Mutational analysis of a minibinder against a Bosea GIY-YIG nuclease family protein

The target was a GIY-YIG nuclease family protein from Bosea, possibly a single domain of it. Its site comprised an exposed strand near the N-terminus, the preceding loop and neighbouring helices bearing hydrophobic and charged residues.

Target sequence: MNVFDPTAPVAPTTLHVCTVPGLPASMRIVTTPTSTLAIGAAPWRHARRLAALPAFSGACLYILTGTEARIGKTTGLAARLRDHRRAMPMSRIDQVFVIASSGFGSDTITALEAILTQAARKAGVMPVVGAPLRVPPLDPARDRHLLHWLGEMPPLLLGAGCTLFDADFASAAERMADAATPPEERPATIGSGAIRQGWDESFPNDLLRSPATAHFVLERGGLRAQASVSGPWTVLRAGSLLTGSTETSDQIGVSRKRARLRERGLLEPAGSFQRLTRDIAVPSLTNGARLASGTNAPSTVWRAL

Starting binder (65 residues): MKITLDDIRKQSKEFRGGDFKVISESLHEIKNSKGNKYPLLIETGRYEDEPDKERVFLTFWPIPK

The binder's third strand paired with target T13 to V17, its first two strands lay near target F169 and M176, and its helix faced target R256 and K257. All structures and binding outcomes were computational predictions, not measurements. Each variant was built on, and compared with, the best design so far, the current lead. Mutated residues are the binder's, and their contact partners the target's.

Variant 1. F15T+G18D replaced a helix phenylalanine resting against target T14 and K257 and a loop glycine that grazed R290. The variant showed much better predicted binding and became the current lead. Binder T15 kept the backbone hydrogen bond to K257 and touched target T14 and P33, while D18 formed a salt bridge with R290. Charge pairing and a smaller helix side chain may both have helped.

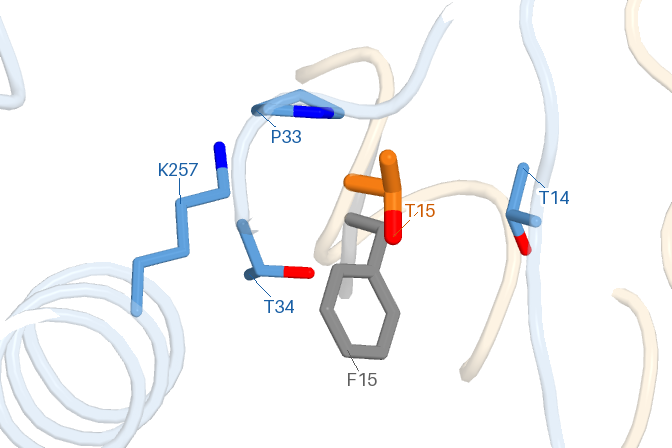
F15T beside target T14, P33 and K257, with the old side chain gray, the new one orange and target residues blue. Here and below, any dashes link polar atoms that lie close in one sampled model; the text counts only contacts that most of the models share.

Variant 2. Q11E+L58A changed a helix glutamine touching P12 and a third-strand leucine touching V17 and M176. Owing to these mutations, the modelled complex weakened, and the lead was retained. E11 gained a salt bridge with R260. A58 kept its backbone pairing with L15 but no longer reached V17, suggesting that lost hydrophobic packing outweighed the new charge pair.

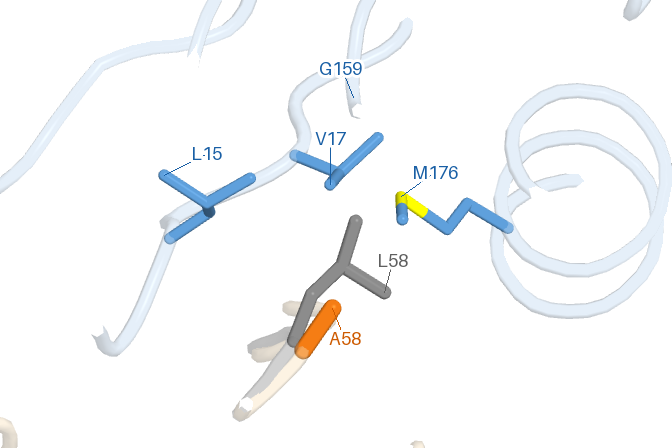
L58A with target L15, V17 and M176.

Variant 3. N36H+L58A combined the same leucine truncation with replacement of a second-strand asparagine lying loosely against T7 and P9. Predicted recognition of the target was far poorer than in the current lead. H36 found no stable partner, and A58 again lost V17. Both mutations removed contacts, so either could have contributed.

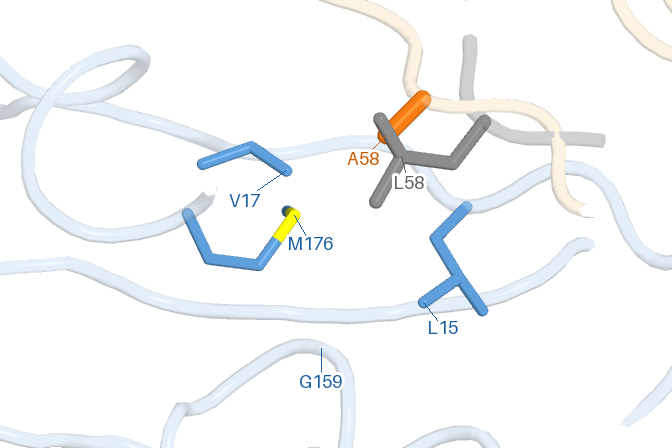
L58A beside target V17, G159 and M176.

Variant 4. T15F+W61D restored phenylalanine near target T14 and P33 and replaced a third-strand tryptophan lying against P12. Interaction with the target was predicted to be strongly disfavoured. F15 added packing with K257, but D61 scarcely reached P12. A small, charged side chain probably covered proline poorly, although the reversion may have shared the cost.

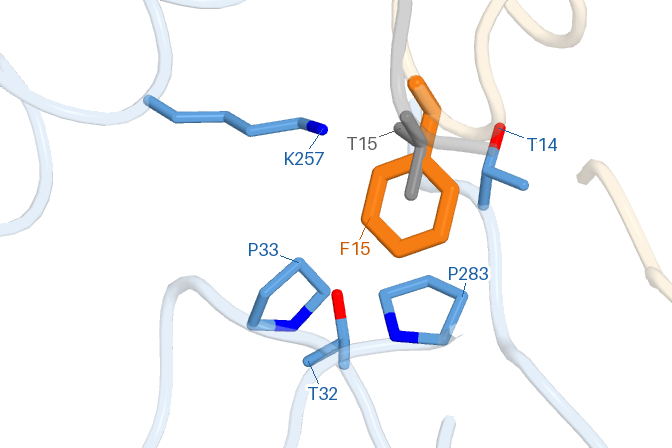
T15F with target T14, P33 and K257.

Variant 5. Q11E+E50Q+K53I altered the glutamine touching P12, a loop glutamate without a steady partner and a loop lysine that brushed G231 and P232. The predicted outcome was a gain of affinity, and all three mutations were carried forward. E11 formed a salt bridge with R256, Q50 hydrogen-bonded to the G231 backbone, and I53 settled against G231 and P232. Each suited its surroundings chemically, but none was tested alone.

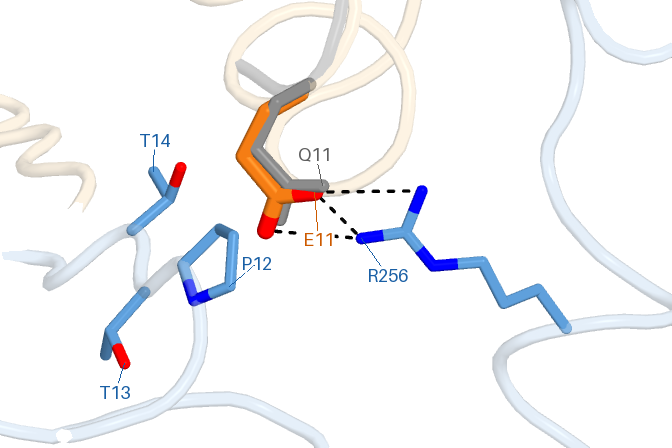
Q11E with target P12, T14 and R256.

Variant 6. G17P+L40Y replaced a loop glycine marginally touching N287 and a second-strand leucine contacting M176. Against the current lead, it likely lost on binding by a wide margin. P17 met P283 and N287 and Y40 still touched M176, but the pose shifted, and binder E11 exchanged R256 for R260. A stiffer loop or the larger ring may have displaced the binder.

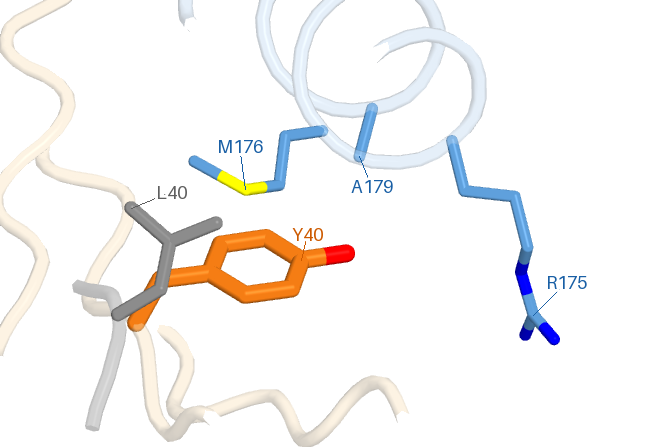
L40Y with target R175, M176 and A179.

Variant 7. E11H+Y38K changed the glutamate paired with R256 and a second-strand tyrosine resting on F169. The variant showed poorer predicted binding. H11 hydrogen-bonded to target P12 and T14 but gave up the salt bridge. K38 still touched F169, although lysine probably suited that ring less well. Nearby, binder N32 and S33 lost hydrogen bonds to T7 and D166, respectively.

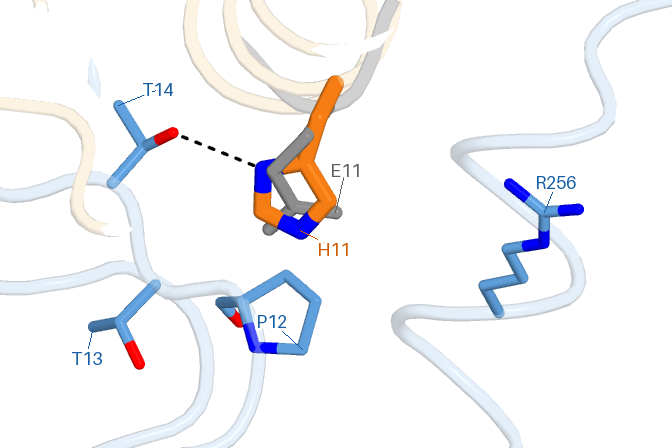
E11H with target P12, T14 and R256.

Variant 8. K13F+K34T+L40F replaced a helix lysine with no lasting contact, a loop lysine touching T7 and the leucine against M176. With these mutations, the complex was predicted to weaken greatly. No reliable pose emerged, so contacts could not explain the result. As in variant 6, an aromatic ring at binder position 40 accompanied a large loss, hinting at limited room.

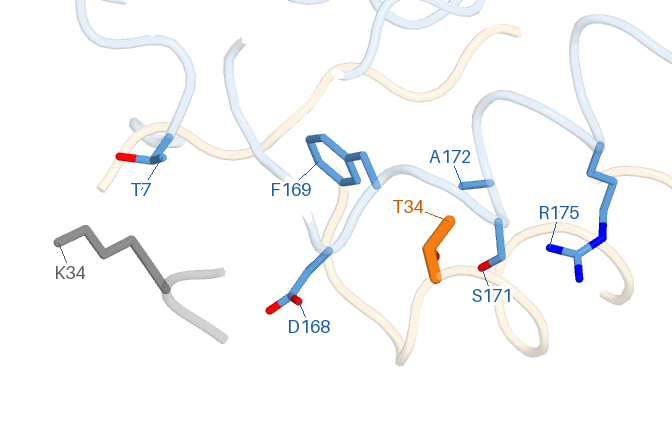
K34T near target T7, D168 and F169, with the variant laid onto the earlier design's pose.

Variant 9. H28Y+L58P changed a first-strand histidine lying against R175 and the leucine that paired with L15 and contacted V17, G159 and M176. Predicted recognition fell far below that of the current lead, and the binder could not be placed with confidence. Proline lacks a backbone amide hydrogen and plausibly disrupted strand pairing, though H28Y was not assessed separately.

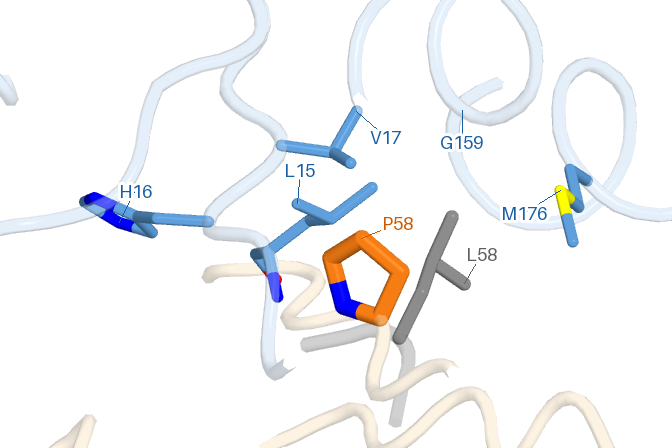
L58P near target L15, V17 and M176, with the variant laid onto the earlier design's pose.

Variant 10. T15F+D18G reverted the threonine beside target T14 and P33 and the aspartate paired with R290. The modelled interaction was disfavoured. F15 regained packing with K257, whereas G18 could form no salt bridge. This supported the value of the mutations in variant 1 without separating them.

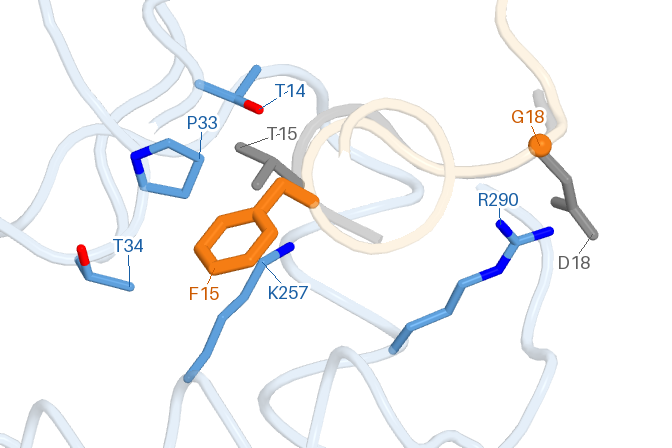
T15F+D18G with target T14, P33, K257 and R290.

Variant 11. E14Y+F57M replaced a helix glutamate engaging G253, R256 and K257 and a third-strand phenylalanine covering target T14 and H16. A loss of affinity was predicted. M57 retained both partners, while Y14 only skimmed the target helix. Loss of this glutamate's salt bridge with R256 was the likelier cause.

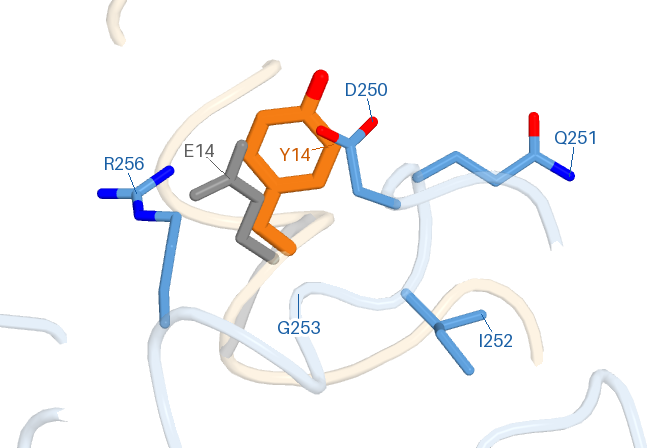
E14Y with target I252, G253 and R256.

Variant 12. E11T+S33Y changed the other glutamate paired with R256 and a loop serine that hydrogen-bonded to D166 and touched D168. The variant likely bound far more weakly than the current lead. T11 kept only P12, Y33 kept only D168, and binder N32 lost its hydrogen bond to T7. Losing polar anchors at separate parts of the site probably compounded the damage.

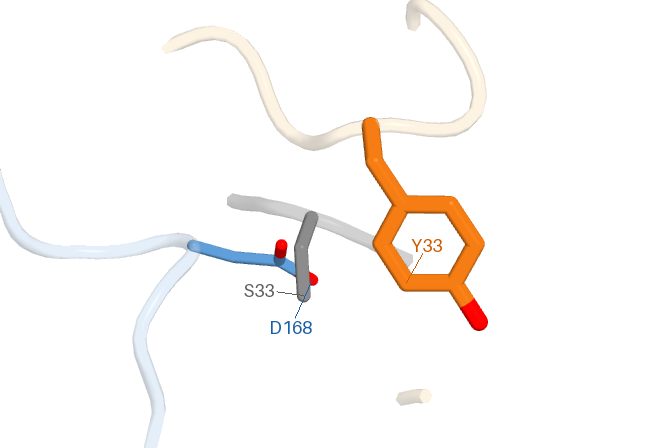
S33Y with target D168, with the old binder laid onto the new pose.

Variant 13. K31Y+S33H replaced a first-strand lysine at the fringe of D168 and F169, together with the serine bonded to D166. The variant showed weaker computed binding. Y31 remained peripheral, and H33 hydrogen-bonded to D168 instead of D166. The exchange apparently did not compensate, consistent with a small hydroxyl fitting this loop better than a ring.

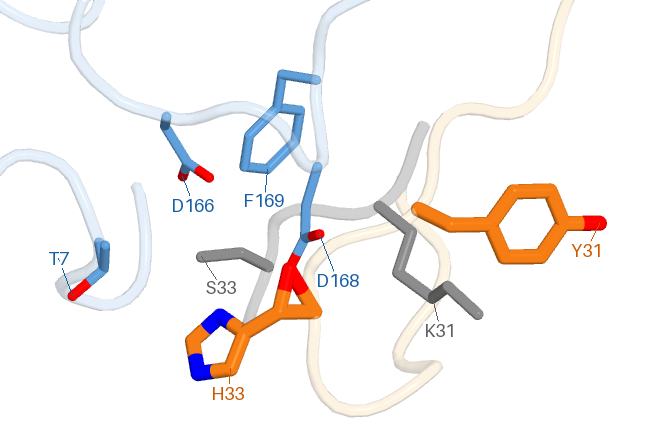
K31Y+S33H with target T7, D166, D168 and F169.

Variant 14. D19N+T44I+W61N altered a loop aspartate hydrogen-bonded to S284 and N287, a second-strand threonine grazing A179 and the tryptophan against P12. These mutations weakened the modelled complex. N19 kept N287 and touched R290 but lost S284 and its contact with T286. I44 had no persistent partner, and N61 barely reached P12. As in variant 4, removing the broad tryptophan ring may have mattered.

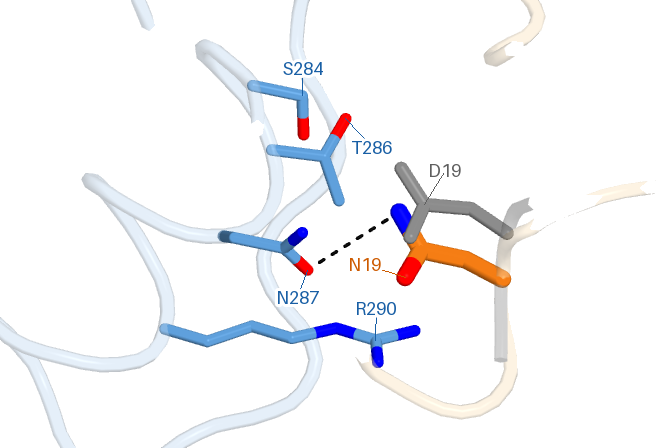
D19N with target S284, T286, N287 and R290.

Variant 15. P39L+V56T changed a second-strand proline without stable target contact and a third-strand valine that paired with V17 and touched V17 and A179. Predicted recognition improved over the current lead, and both mutations were retained. L39 still had no steady partner, and T56 kept only the backbone pairing. The contacts did not explain the gain, though removing proline may have regularised the binder's sheet.

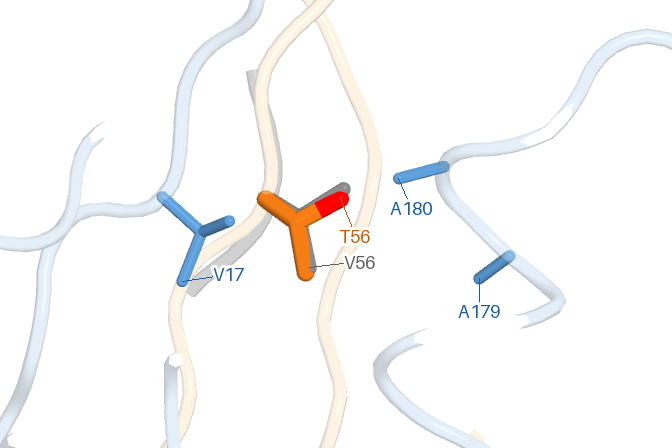
V56T with target V17, A179 and A180.

Variant 16. D19N+L58A replaced the aspartate, now hydrogen-bonded to T286, and the leucine contacting V17, G159 and M176. Interaction was predicted to be less favourable. N19 made only glancing contacts, and A58 lost V17 and G159. Every L58A variant had fared worse, suggesting that this hydrophobic patch needed the longer side chain.

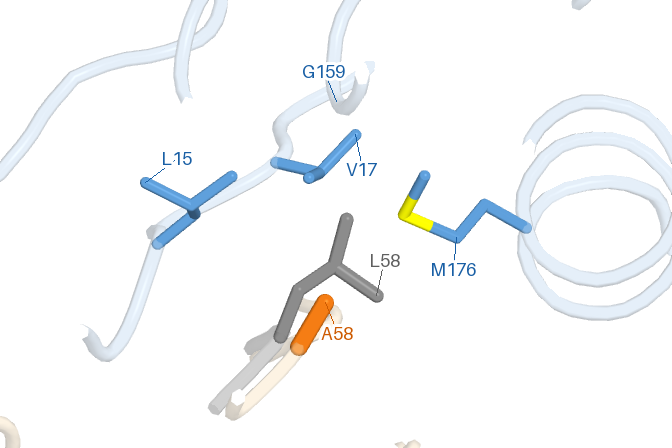
L58A with target L15, V17, G159 and M176.

The best design overall was variant 15, carrying Q11E+F15T+G18D+P39L+E50Q+K53I+V56T. It had a confidently modelled interface and was predicted to bind far better than the starting design.

Final binder: MKITLDDIRKESKETRGDDFKVISESLHEIKNSKGNKYLLLIETGRYEDQPDIERTFLTFWPIPK

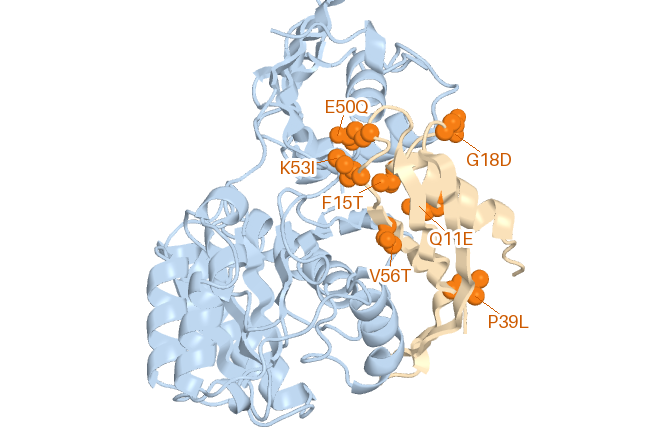
The final complex, with the target pale blue, the binder pale orange and side chains differing from the start as orange spheres.

Although mutations were never tested singly, the predictions favoured an intact third strand pairing through binder T56, L58 and F60 with target V17, L15 and T13. Leucine was preferred at binder position 58, against target V17 and M176, and tryptophan at 61, over target P12. The basic target helix favoured glutamates at binder positions 11 and 14, both paired with target R256. Better designs also carried threonine at 15 and aspartates at 18 and 19, although the salt bridge from binder D18 to target R290 was not evident in the final model. At the edges, the predictions favoured binder S33 against target D166, and binder Q50 and I53 against the target's G231 and P232 loop. They argued against alanine or proline at binder position 58, aromatic rings at 33 or 40, small polar residues at 61, and removal of the acids facing target R256.